Client: The site on bacteriophage lambda NinG protein mixes greasy leucines and prolines with exposed backbone and positively charged side chains. How does a nanobody cover the greasy parts while satisfying the polar ones?

The target is: MSTNKLKSRLDTVFAMFVRLRDALPGGAFKCISCGRLLPFEQSDCGHYINRQHMATRFNEKNCNAQCRKCNRFDEGNIQGYRRGLIAKYGEPTVLMLEAMKNQINKISDFEYRAMIDYYRKEVKRLKKEKLIR

The starting nanobody is: QVQLVESGGGSVQPGESLRLSCQASGRLSDIFLVAWYRQAPGKQRELVARIFDDGDTAYGDSAWGRFTISRDNTRNTVYLQMTSLNVEDTAVYYCNGLGDTPDPDLRVEEYWGRGTQVTVSS

Consultant: We can compare each mutant with the baseline, the best design so far. Every effect reflects how the interface fares in a prediction, so structures and outcomes alike are computed, not measured. Replacements are always in the binder, and numbering is sequential along each chain, not an antibody scheme.

Client: What does p.Leu33Ser + p.Gly99Tyr do? Leu33 in CDR1 grazes target Gly26 and Ala28, and Gly99 in CDR3 grazes target Leu37.

Consultant: This mutant ranks far lower, with no reliable placement on the target. Shrinking one side chain and adding a ring at the other may spoil the fit, but their effects can't be separated.

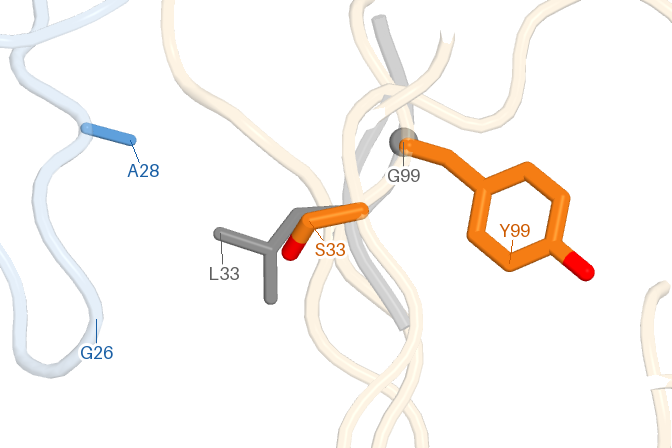
The p.Leu33Ser + p.Gly99Tyr mutant is overlaid on the baseline pose near target Gly26 and Ala28, with old side chains gray, new ones orange and target residues blue. Throughout, dashed lines are the polar contacts of just the one model drawn; the text goes by what most predictions agree on, which may be fewer bonds.

Client: And p.Leu33Gln alone, at that light contact with target Gly26 and Ala28?

Consultant: It also ranks far lower, and its docking is uncertain. A polar amide may be poorly accommodated in this setting, though so slight an original contact explains little.

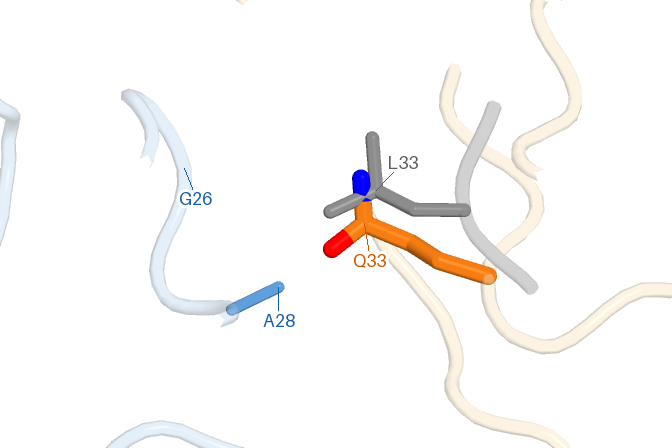
Replacement p.Leu33Gln is shown with target Gly26 and Ala28.

Client: What about p.Phe32Ile + p.Val108Lys? Phe32 in CDR1 lies against target Ala28, Leu37, Leu38 and Pro39, and Val108 in CDR3 against target Leu24 and Lys30.

Consultant: The pair ranks far lower, without a dependable binding mode. Isoleucine may cover the hydrophobic patch less well than a ring, or the new lysine may repel target Lys30.

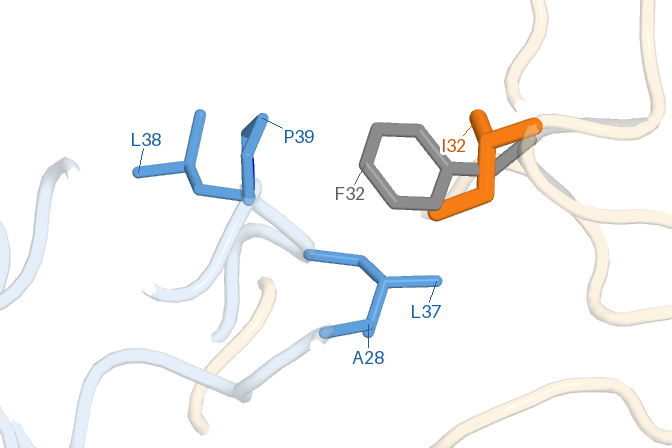
Replacement p.Phe32Ile is overlaid on the baseline pose by target Ala28, Leu37, Leu38 and Pro39.

Client: Arg50 in CDR2 rests on target Gly26 and hydrogen-bonds to its backbone. How does p.Arg50Trp fare?

Consultant: It ranks far lower, and no convincing complex emerges. A rigid indole probably can't reach that backbone as a long, flexible arginine does.

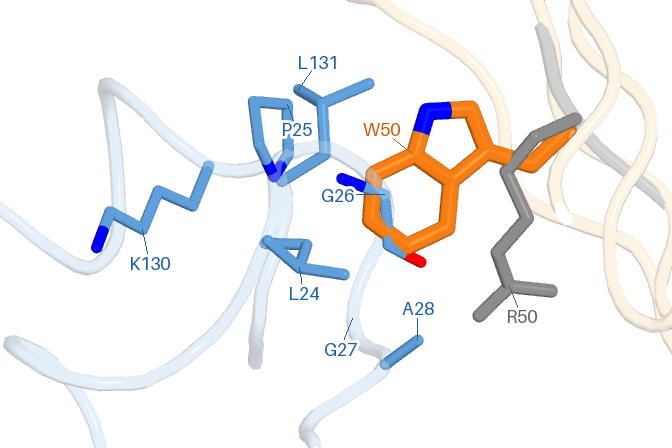
Replacement p.Arg50Trp is overlaid on the baseline pose near target Pro25, Gly26 and Gly27.

Client: And p.Arg50Pro, at the same contact with target Gly26?

Consultant: Again the mutant ranks far lower, with no settled placement. Proline can't donate the hydrogen bond, and it may also distort the binder's strand.

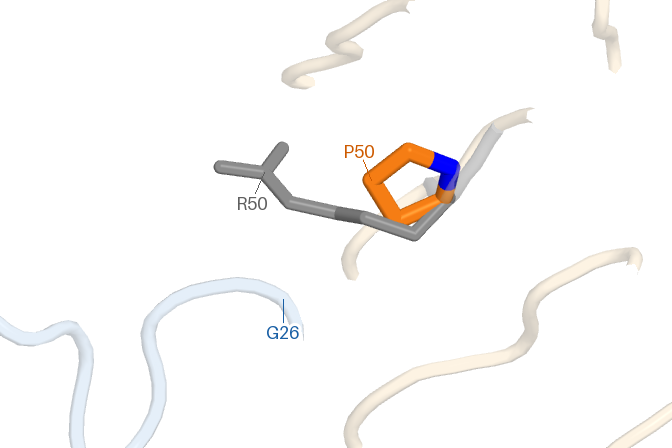
Replacement p.Arg50Pro is overlaid on the baseline pose beside target Gly26.

Client: Asp105 in CDR3 just brushes target Ala87. What happens with p.Asp105Leu?

Consultant: That ranks higher and becomes the baseline. Leu105 settles against target Arg83, plausibly because leucine suits the hydrocarbon stretch of an arginine. The loop's contacts also rearrange: binder Leu106 leaves target Ile32 and Gly84, and takes over from binder Arg107 in making a backbone hydrogen bond to target Lys30.

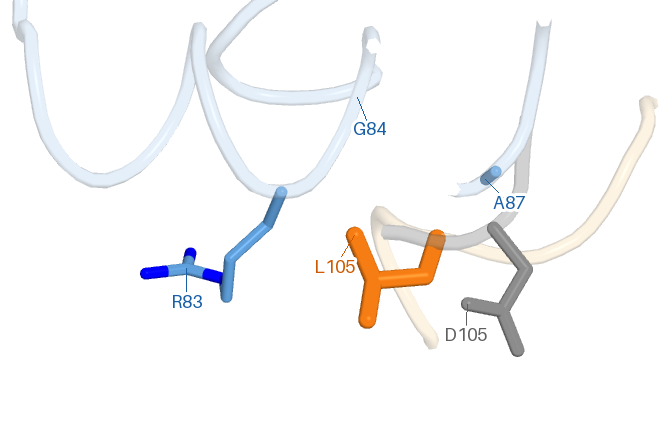
Replacement p.Asp105Leu is shown with target Arg83, Gly84 and Ala87.

Client: How about p.Ala58Arg, where the CDR2 alanine lightly meets target Leu131?

Consultant: The mutant ranks far lower and finds no trustworthy position. I suspect there is too little room for a long, charged side chain.

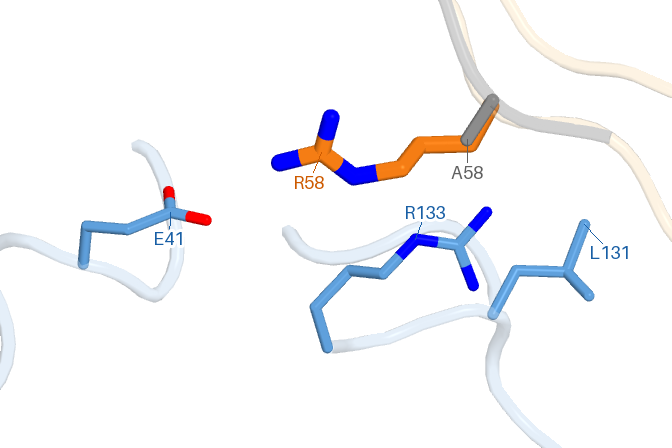
Replacement p.Ala58Arg is overlaid on the baseline pose near target Glu41, Leu131 and Arg133.

Client: Take p.Leu33Gln + p.Asp103Ser. Leu33 now sits against target Gly26, and Asp103 in CDR3 skims target Lys30.

Consultant: Together they rank higher, and both carry forward. Gln33 keeps the Gly26 contact and hydrogen-bonds to the backbone of target Pro25, while Ser103 still only skims Lys30. Binder Leu106 nestles against target Ile32 and Lys88, and hands the backbone bond with Lys30 back to Arg107. The glutamine's new bond may help, but the same replacement ranks far lower alone in the starting design, so its value seems to depend on Leu105, Ser103 or both.

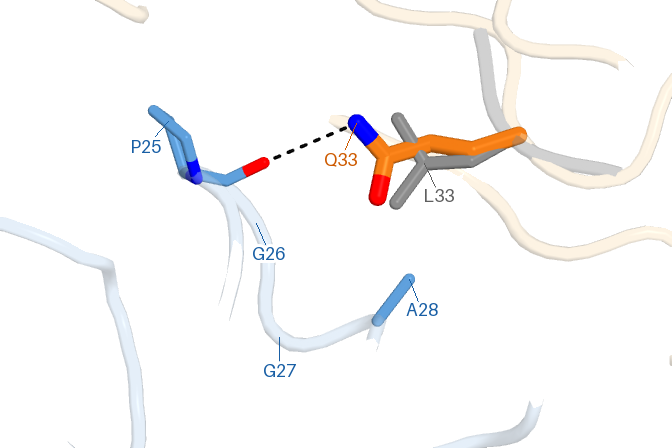
Replacement p.Leu33Gln is shown with target Pro25, Gly26, Gly27 and Ala28.

Client: What of p.Leu98Val + p.Val108Trp in CDR3? Both old residues contact target Leu24, and Val108 also meets target Lys30 and Leu37.

Consultant: This combination ranks far lower. Both new residues still reach Leu24, and binder Leu105 picks up target Ala87, but Trp108 misses Lys30 and Leu37. The bulky ring may fit badly, or the shorter valine may support the loop less well.

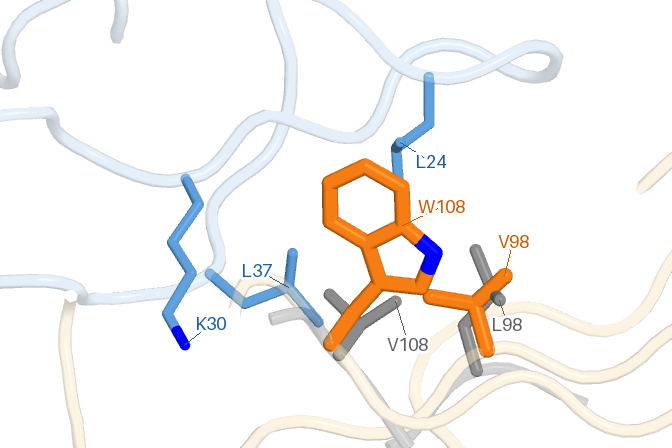
Replacements p.Leu98Val + p.Val108Trp are shown with target Leu24, Lys30 and Leu37.

Client: And p.Gly99Lys + p.Pro104Gly? These CDR3 residues have only glancing contacts, with target Leu37 and Gly35 respectively.

Consultant: The mutant ranks higher, making it the new baseline. Lys99 stays marginal and Gly104 has no consistent contact. Binder Thr101 regains a backbone hydrogen bond to target Lys30, while binder Val108 lets go of Lys30 and Leu37. Moving the flexible glycine may let the loop sit better, but the contacts don't single out either replacement.

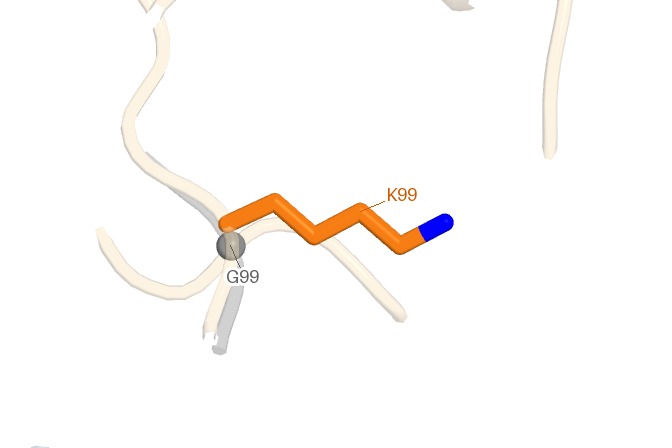
Replacement p.Gly99Lys is shown with no target residue near enough to draw.

Client: What about p.Arg50Asn + p.Leu106Phe? Arg50 bonds to target Gly26, and Leu106 lies against target Ile32 and Lys88.

Consultant: It ranks far lower, and the placement becomes unreliable. Asparagine may be too short to reach Gly26, which would fit the other replacements at 50, but phenylalanine could also crowd its site.

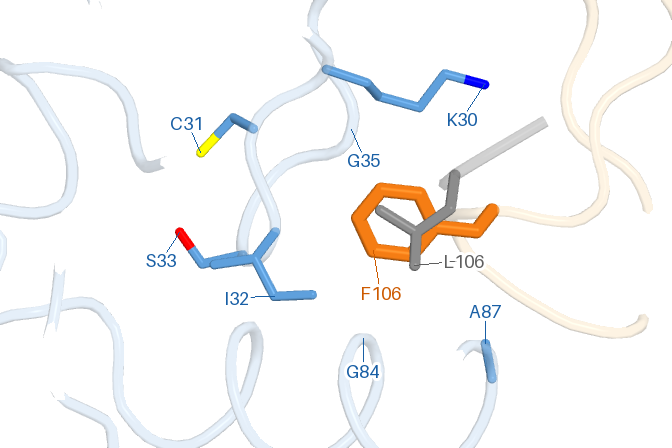
Replacement p.Leu106Phe is shown with nearby target residues including Lys30, Ile32, Gly84 and Ala87.

Client: How does p.Tyr59Gln + p.Leu106Pro compare? Tyr59 in CDR2 brushes target Leu131, and Leu106 has those contacts with target Ile32 and Lys88.

Consultant: It ranks far lower, and the nanobody shifts. Gln59 has no lasting contact, and Pro106 only grazes target Leu24 and Lys30. Binder Phe32 loses target Ala28, binder Leu47 loses target Pro25, and binder Gln33 moves its bond from Pro25 to Gly26. Salt bridges form from binder Arg50 and Asp61 to target Glu41 and Arg133 respectively, but apparently don't compensate. Losing the leucine anchor is one possible cause.

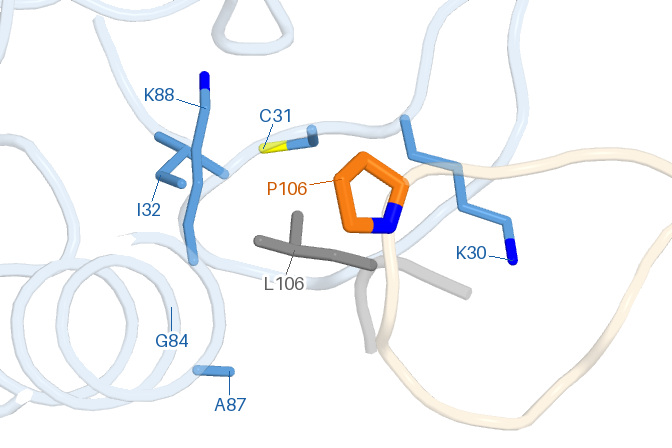
Replacement p.Leu106Pro is shown with target Lys30, Ile32 and Lys88 among its neighbors.

Client: And p.Ala58Val + p.Leu105Asp? Ala58 is at the edge of target Leu131, and Leu105 now makes a backbone hydrogen bond to target Lys30.

Consultant: These rank far lower, also with a displaced pose. Asp105 keeps the backbone bond, and Val58 grazes target Glu41. The same salt bridges and Gln33 switch appear, while binder Leu47 loses target Pro25 and Leu131. That lost hydrophobic contact may be the cost, whichever replacement causes it.

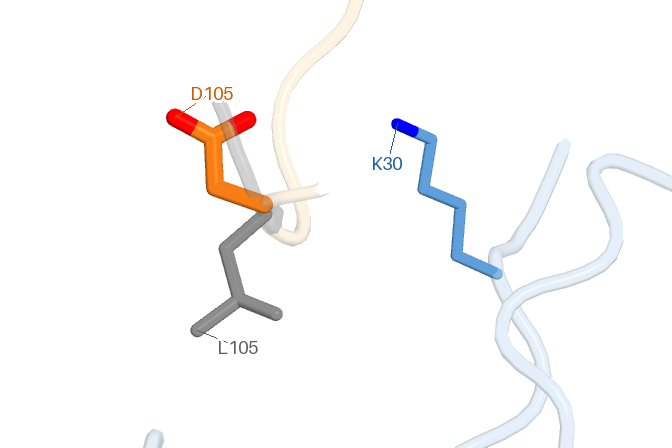
Replacement p.Leu105Asp is shown by target Lys30, with the baseline binder overlaid on the new pose.

Client: What does p.Ala58Val do alone, beside target Leu131?

Consultant: It ranks far lower, so valine suffices to cause a drop. The pose shifts, Val58 grazes target Glu41, and binder Tyr37 and Asp61 meet target Leu131 and Arg133 respectively. Binder Phe32 loses target Ala28, Leu47 loses target Pro25, and Gln33 again switches to target Gly26. Taken with arginine, this suggests that position 58 has little room to spare.

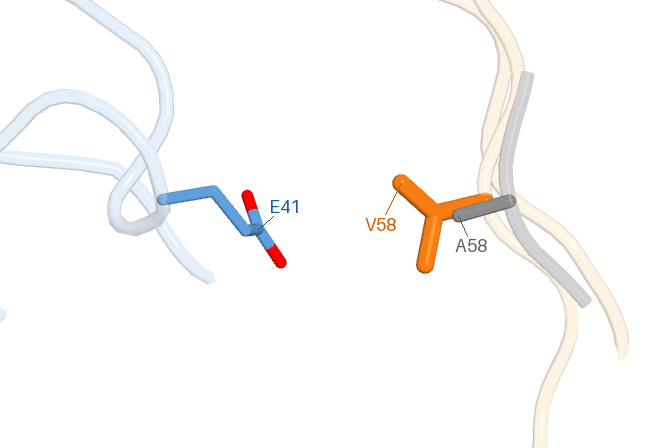
Replacement p.Ala58Val is shown by target Glu41, with the baseline binder overlaid on the new pose.

Client: What about p.Tyr59Phe + p.Arg107His? Tyr59 brushes target Leu131, and Arg107 makes a backbone hydrogen bond to target Lys30.

Consultant: The mutant ranks about level, and the baseline stays. Both contacts persist, presumably because neither needs the tyrosine hydroxyl or the arginine side chain.

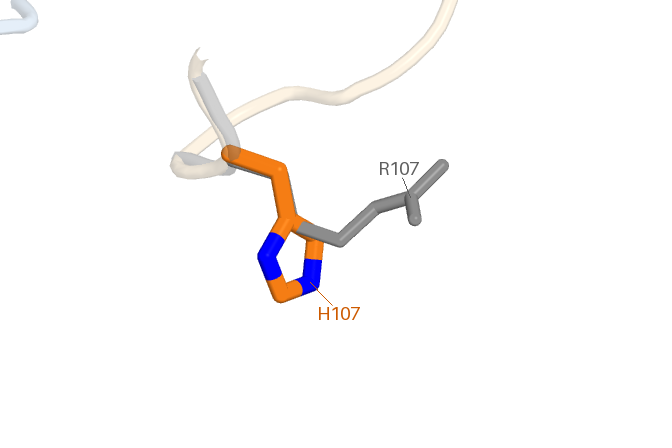
Replacement p.Arg107His is shown with no target residue within drawing range.

Client: Which design is best overall?

Consultant: The one carrying p.Leu33Gln + p.Gly99Lys + p.Asp103Ser + p.Pro104Gly + p.Asp105Leu. It ranks far higher than the start, with a confidently predicted interface.

Its sequence is: QVQLVESGGGSVQPGESLRLSCQASGRLSDIFQVAWYRQAPGKQRELVARIFDDGDTAYGDSAWGRFTISRDNTRNTVYLQMTSLNVEDTAVYYCNGLKDTPSGLLRVEEYWGRGTQVTVSS

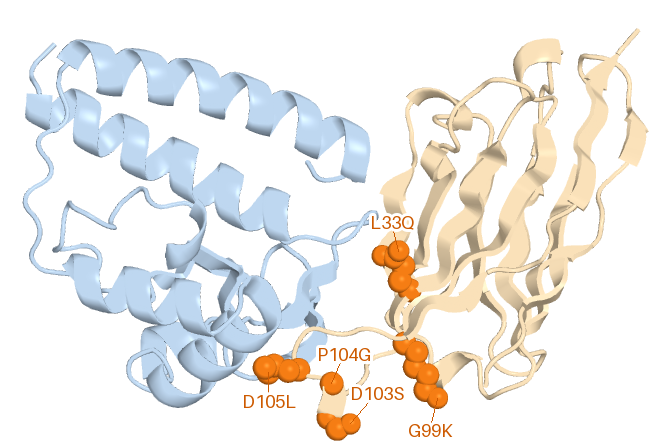
The final complex has the target in pale blue, the binder in pale orange and the side chains changed from the start as orange spheres.

Client: So what does this target want from a binder?

Consultant: The predictions favor hydrophobic cover combined with hydrogen bonds involving backbone. For cover, aromatic Phe32 spans target Ala28 and Leu37 to Pro39, and Phe52 meets target Gly27 and Pro39. Aliphatic side chains supply the rest: framework Leu47 on target Pro25 and Leu131, Leu98 and Val108 on target Leu24, and Leu106 on target Ile32 and Lys88.

The target's backbone at Gly26 and Pro25 takes long hydrogen-bond donors, Arg50 and Gln33, the latter favored only alongside CDR3 changes. Target Lys30 holds CDR3 through backbone bonds with binder Thr101, Leu105 and Arg107, and a salt bridge with binder Asp100. Leucine is favored over aspartate at binder position 105, while 59 and 107 tolerate phenylalanine and histidine together.

The predictions argue against replacing Arg50 or enlarging Ala58 and, on evidence from paired replacements only, against disturbing Phe32, Leu98, Leu106 or Val108. They also discourage trading the contacts around target Pro25 for salt bridges in a shifted pose.